Refining a minibinder against the ATP-cone domain of NrdR

The starting design was a 91-residue helical minibinder, modelled against the ATP-cone domain of the transcriptional repressor NrdR from Streptomyces coelicolor.

Target sequence: LMVVKRSGVTEPFSRTKVINGVRKACQGRPVTEDALAQLGQRVEEAVRATGSAELTTHDVGLAILGPLQELDLVAYLRFASVYRAFDSLED

Starting design: MTEEEVGDLFVKVIQKRVDEKNAKEGLTREKKLSLAEIYAYQLVDSILKFGEEVENGGPGLEYIKDAPGPPVSEATLDRIRDYAIKKYANQ

Predicted structure:
Amino acid sequence: LMVVKRSGVTEPFSRTKVINGVRKACQGRPVTEDALAQLGQRVEEAVRATGSAELTTHDVGLAILGPLQELDLVAYLRFASVYRAFDSLED
Amino acid sequence: MTEEEVGDLFVKVIQKRVDEKNAKEGLTREKKLSLAEIYAYQLVDSILKFGEEVENGGPGLEYIKDAPGPPVSEATLDRIRDYAIKKYANQ
């Protein structure tokens, strides 16, 4: 499974990079390393279940949002603000 | 999500923090409203600080820093904060 960055560069999917990004979003929050590891596993399973050979970093971010909202709402809001998951308008 | 939907999530965060403080200390309605405002400002600050950290490319942010566009603006977060404070106060 490959991740395509906005630059066009590809790299292998990394559960560790998912966990690291979520850990940052959870800074100061009552979230354990075990919960982060479980979220990383859940995200990896979801992205691999699509059967796709490639994902964008945007697709990875979308796959993180749901599990993160269940884990910690503050971390979710931080993360979502970077991924522009807040639709500021009705288009 | 719309700004109102995000604002409703802000209210959930704020309500939880106020309820936790109230359970420990017993709060008047006046203190609850004052804390709700403080907590709403703190939530925006933490979201903005996280976005700043992502733009600066801190450690552990390799997938997050490839986000598809600029973070949600401070002006948008300010509107959402003000909505959440007002909605909390009208409960």

The binder's first two helices lay against target Leu73, Val74, Leu77 and Arg78. Its third helix set Tyr63 and Ile64 among target Val18, Gly21, Val60 and Phe79, while residues from both ends of the binder gathered around target Phe86. Structures and outcomes alike were computed, not measured, with each effect judged by comparing predicted interfaces. Each mutant was compared with the parent sequence, meaning the best design up to that point.

The first mutant combined M1Y, V6I, I64W and D66R. Met1 and Val6 had touched target Phe86, Ile64 had met target Gly21, Phe79 and Val82, and Asp66 had hydrogen-bonded to target Arg6 and Thr57. The modelled interface deteriorated sharply. Trp64 reached additional target residues, but Tyr1 lost the backbone hydrogen bonds of Met1, and Arg66 left target Thr57 to lie near target Arg84. Lost bonds and charge repulsion may both have contributed.

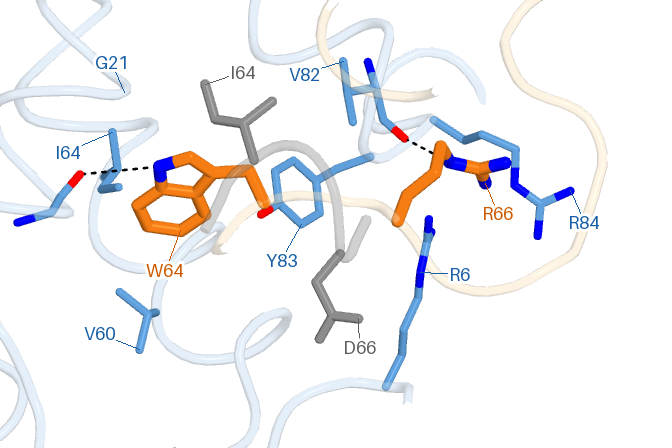
I64W and D66R near target Arg6, Gly21 and Arg84, with old side chains gray, new ones orange and target residues blue. The close-ups each come from a single predicted structure, whose polar contacts are dashed; some don't hold up in repeat predictions, and the text doesn't count them.

A67P replaced an alanine resting against target Val82 and Tyr83. The modelled interface was essentially unchanged. Proline kept both contacts and its backbone bonded to target Arg6, suggesting room for a small ring.

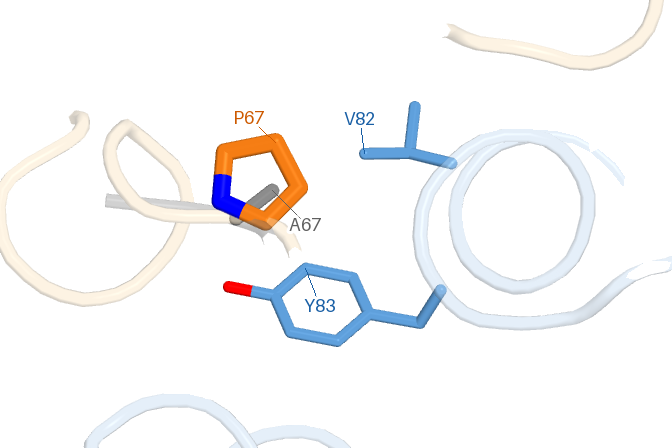
A67P beside target Val82 and Tyr83.

E62A, A67G and P71F altered the same alanine, a glutamate salt-bridged to target Lys17, and a proline grazing target Ser81 and Val82. Together they were expected neither to help nor to hurt. The salt bridge disappeared, while Gly67 bonded to target Arg6 and Phe71 met target Val82, so losses and gains may have balanced.

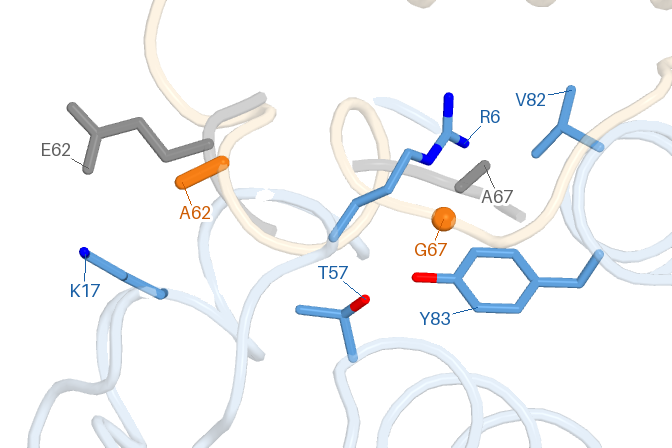
A67G and E62A with target Arg6, Lys17 and Val82.

Y63Q, I64W and P70E came next. Tyr63 had spanned target Val3, Ser14, Lys17, Val18 and Val60, Ile64 had touched target Phe79, and Pro70 had skimmed target Arg84. The modelled interface held level. Gln63 contacted only target Lys17, and Trp64 lay against target Gly21, Phe79 and Tyr83. Tryptophan was thus tolerable here, perhaps because its neighbor had shrunk.

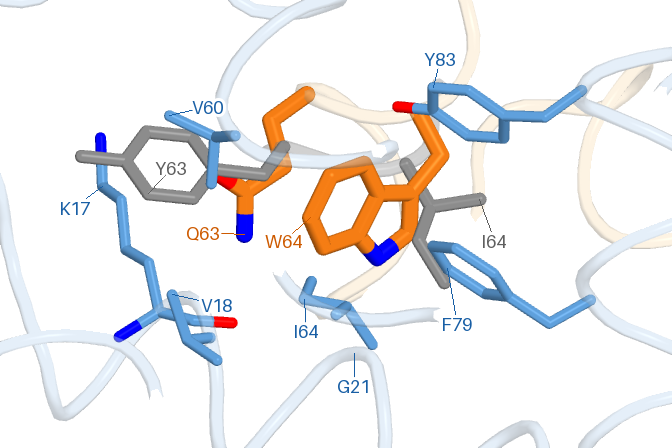
Y63Q and I64W among target Lys17, Gly21, Phe79 and Tyr83.

Another mutant joined Y63L and P70E with L35A, at a position lacking steady target contact. Again the predicted effect was negligible. Leu63 retained the tyrosine's contacts with target Val18 and Val60, suggesting that an aromatic ring was dispensable.

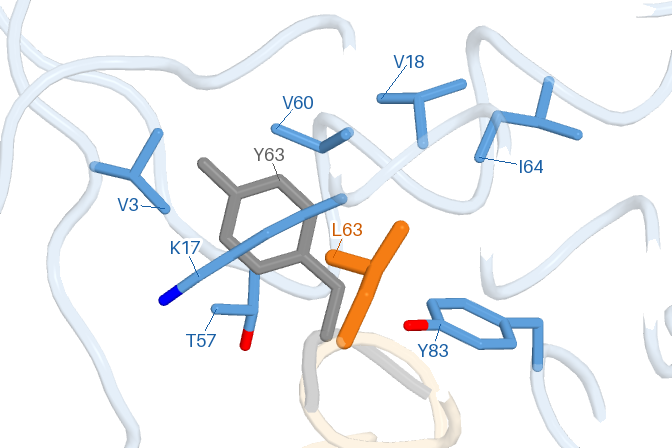
Y63L near target Lys17, Val18 and Val60.

E3D shortened a glutamate that had no stable partner on the target. It made little difference to the modelled interface. Asp3 only brushed target Asp87, probably too lightly to matter.

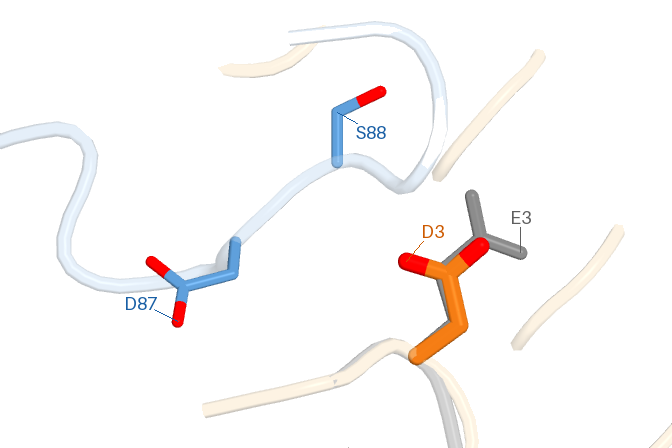
E3D beside target Asp87 and Ser88.

V6I, I47Y and Y63S changed the valine on target Phe86, the isoleucine on target Leu77 and Arg78, and the tyrosine over target Val18 and Val60. The combination was expected to hurt severely. The binder could no longer be placed reliably, so no contacts were available to explain the result. Crowding at position 47 and lost hydrophobic surface at 63 were possible causes.

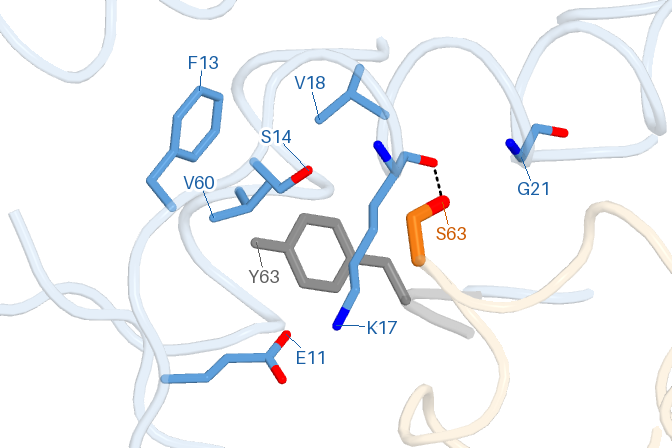
Y63S with target Ser14, Lys17, Val18 and Val60.

P68M, still made in the starting design, replaced a loop proline lying against target His58. The modelled interface improved, and this mutant became the parent sequence. Met68 touched target Val82, its backbone bonded to target Arg6, and binder Glu53 gained a salt bridge to target Lys24. Removing the proline ring probably let the loop adjust while supplying a flexible hydrophobic side chain.

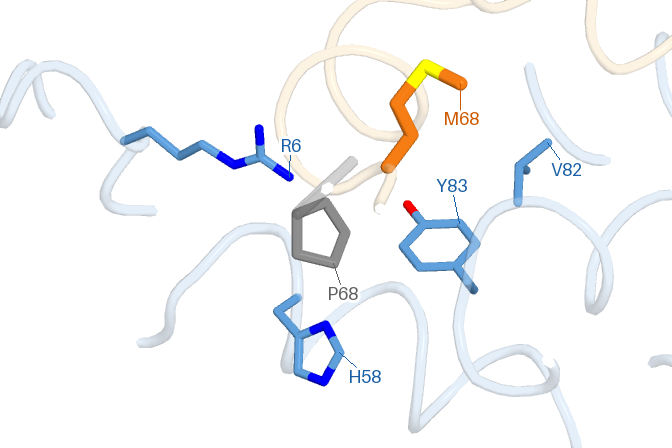
P68M among target Arg6, His58, Val82 and Tyr83.

T2Q, F50Q and M68E were then made together. Thr2 had lacked a steady contact, Phe50 had covered target Lys24, Ala25 and Arg78, and Met68 had touched target Val82. A large deterioration of the modelled interface followed. Gln2 reached target Leu89, but Gln50 kept only target Arg78, and Glu68 lost target Val82. Making hydrophobic contact residues polar was the likely cost, though their shares could not be separated.

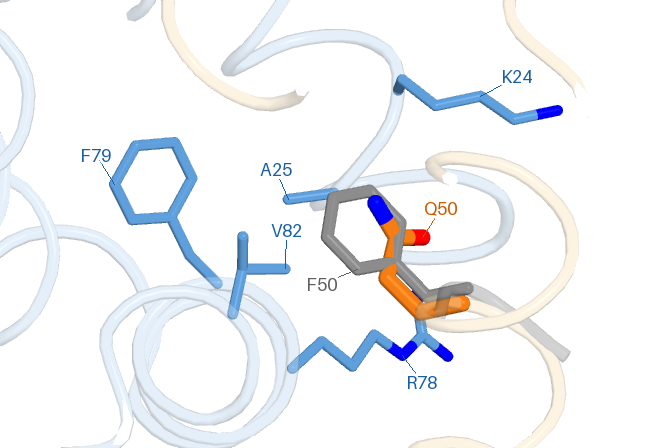
F50Q near target Lys24, Ala25 and Arg78.

Y63L, I64V and A75E changed the tyrosine now bonded to target Glu11 and Ser14, the isoleucine against target Gly21, Phe79 and Tyr83, and an alanine without a steady partner. These mutations were expected to help, and all were carried forward. Leu63 lay against target Lys17, Val18 and Val60, Val64 kept the isoleucine's contacts, and binder Phe50 reached target Phe79. Smaller hydrophobic residues may have seated the helix better, although Y63L had earlier belonged to a neutral mutant and could not take sole credit.

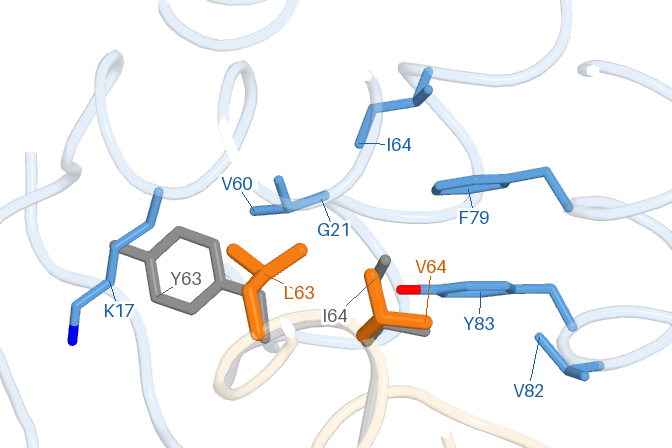
Y63L and I64V among target Lys17, Gly21, Val60 and Phe79.

L43M, G60N and L63Y altered a leucine on target Val74, a glycine backbone-bonded to target Gly21, and the new leucine on target Val18 and Val60. The modelled interface deteriorated slightly. Met43 added target Leu77, Asn60 bonded to target Asn20, and Tyr63 recovered its hydrogen bonds. However, binder Val64 lost target Gly21 and binder Val72 lost its bond to target Ser81, hinting that the additions disturbed the fit elsewhere.

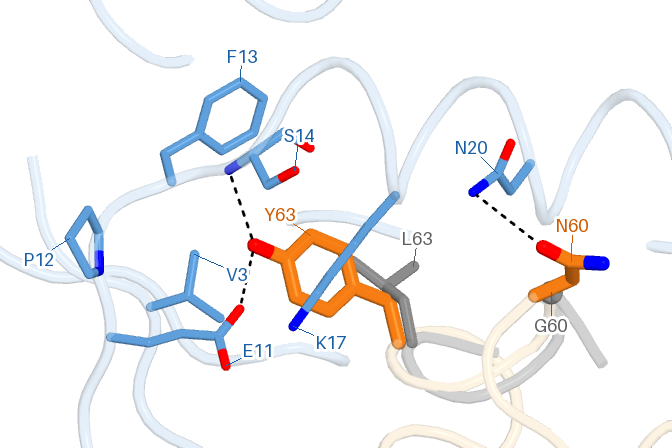
L63Y and G60N with target Glu11, Ser14, Lys17 and Asn20.

A67F, M68R and G69E rewrote a stretch in which Ala67 had contacted target Thr57, His58 and Tyr83, while Met68 and Gly69 had engaged target Val82. This set was expected to hurt. Phe67 reached target Phe79, Arg68 kept the methionine's partners, and Glu69 formed a salt bridge with target Arg6. Those contacts did not explain the decline, but binder Phe50 lost target Phe79 and binder Glu62 lost a salt bridge to target Lys5, possibly displaced by the added bulk.

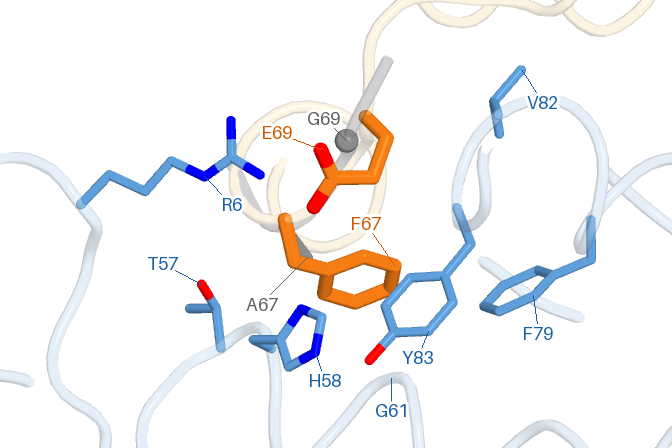
A67F and G69E near target Arg6, Thr57, Phe79 and Tyr83.

E4K, K12Q, L33I and A67G followed. Glu4 and Leu33 had made no steady target contact, Lys12 had grazed target Leu73, and Ala67 had sat against target Thr57 and Tyr83. The modelled interface improved, and all four entered the parent sequence. Gln12 settled against target Leu73, Gly67 made backbone bonds to target Thr57 and His58, and the backbone of binder Val64 bonded to target Tyr83. Glycine may have allowed a closer approach, though it had brought no net gain in an earlier combination.

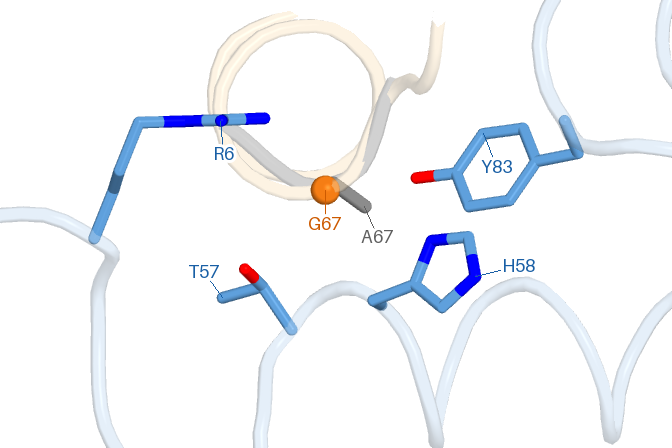
A67G beside target Thr57, His58 and Tyr83.

V6I, P59D and V64A changed the valine on target Phe86, a proline skimming target Lys24, and the valine on target Gly21 and Phe79. With these the modelled interface deteriorated. Ile6 added target Leu77 and Asp59 remained peripheral, while Ala64 made only glancing contacts and binder Leu63 lost target Val60. Alanine was probably too small, but V6I had also appeared in two other unfavorable mutants and could have contributed.

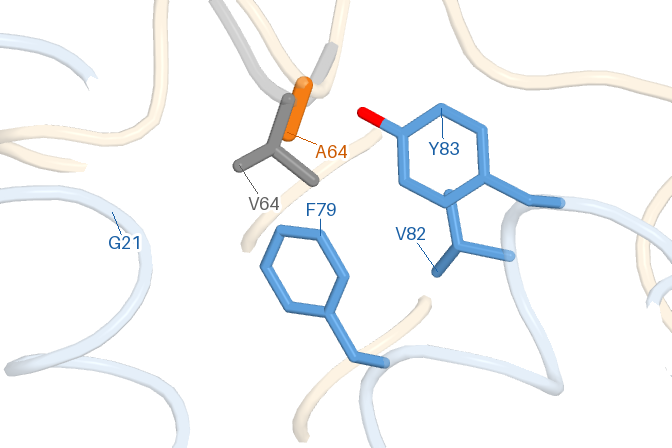
V64A among target Gly21, Phe79, Val82 and Tyr83.

E37K, G69N and D78N replaced two acidic residues without steady target contacts and a glycine backbone-bonded to target Val82. The mutations were expected to help and were kept. Asn69 preserved that bond and added a side-chain hydrogen bond to the backbone of target Tyr83. This was a plausible source of the gain, although the binder's altered charge may also have mattered.

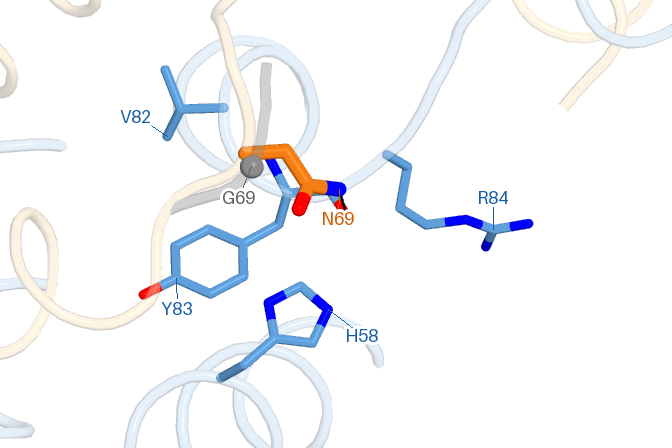
G69N near target Val82, Tyr83 and Arg84.

L61Y enlarged a loop leucine leaning on target Lys24. The modelled interface stayed about the same, so leucine was retained. Tyrosine met the same lysine, and its ring apparently offered no advantage.

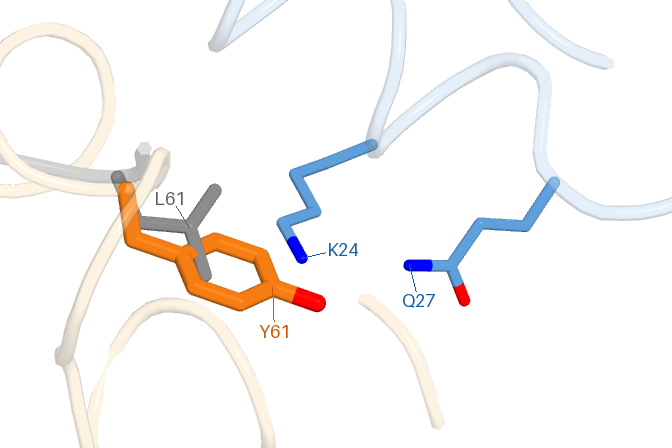
L61Y beside target Lys24 and Gln27.

The best design therefore carried E4K, K12Q, L33I, E37K, Y63L, I64V, A67G, P68M, G69N, A75E and D78N. Its interface was confidently predicted and, in the modelling, greatly improved over the start.

Final design: MTEKEVGDLFVQVIQKRVDEKNAKEGLTREKKISLAKIYAYQLVDSILKFGEEVENGGPGLELVKDGMNPPVSEETLNRIRDYAIKKYANQ

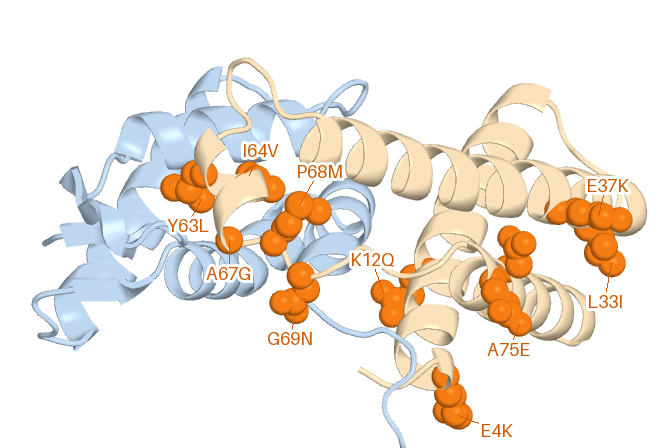
The final complex, with the target pale blue, the binder pale orange and side chains differing from the start as orange spheres.

Overall, the predictions favored a binder that covered the target's hydrophobic surfaces. Binder Leu9, Phe10, Val13, Leu43 and Ile47 lay over target Leu73, Val74 and Leu77, and binder Met1, Val6, Val72, Leu77 and Ile80 surrounded target Phe86, although most of these were never varied. Binder Phe50 bridged target Ala25 and Phe79, and binder Asp66 supplied hydrogen bonds to target Arg6 and Thr57.

Around the binder's third helix, the predictions favored moderate aliphatic side chains at 63 and 64, a small residue at 67, methionine at 68 against target Val82, and a neutral hydrogen-bonding residue at 69. They disfavored combinations containing isoleucine at 6, glutamine at 50, tyrosine at 47 with serine at 63, alanine at 64, arginine at 66, phenylalanine at 67 or a charge at 68. Of the predicted gains, only that from methionine at 68 was isolated by a single mutation.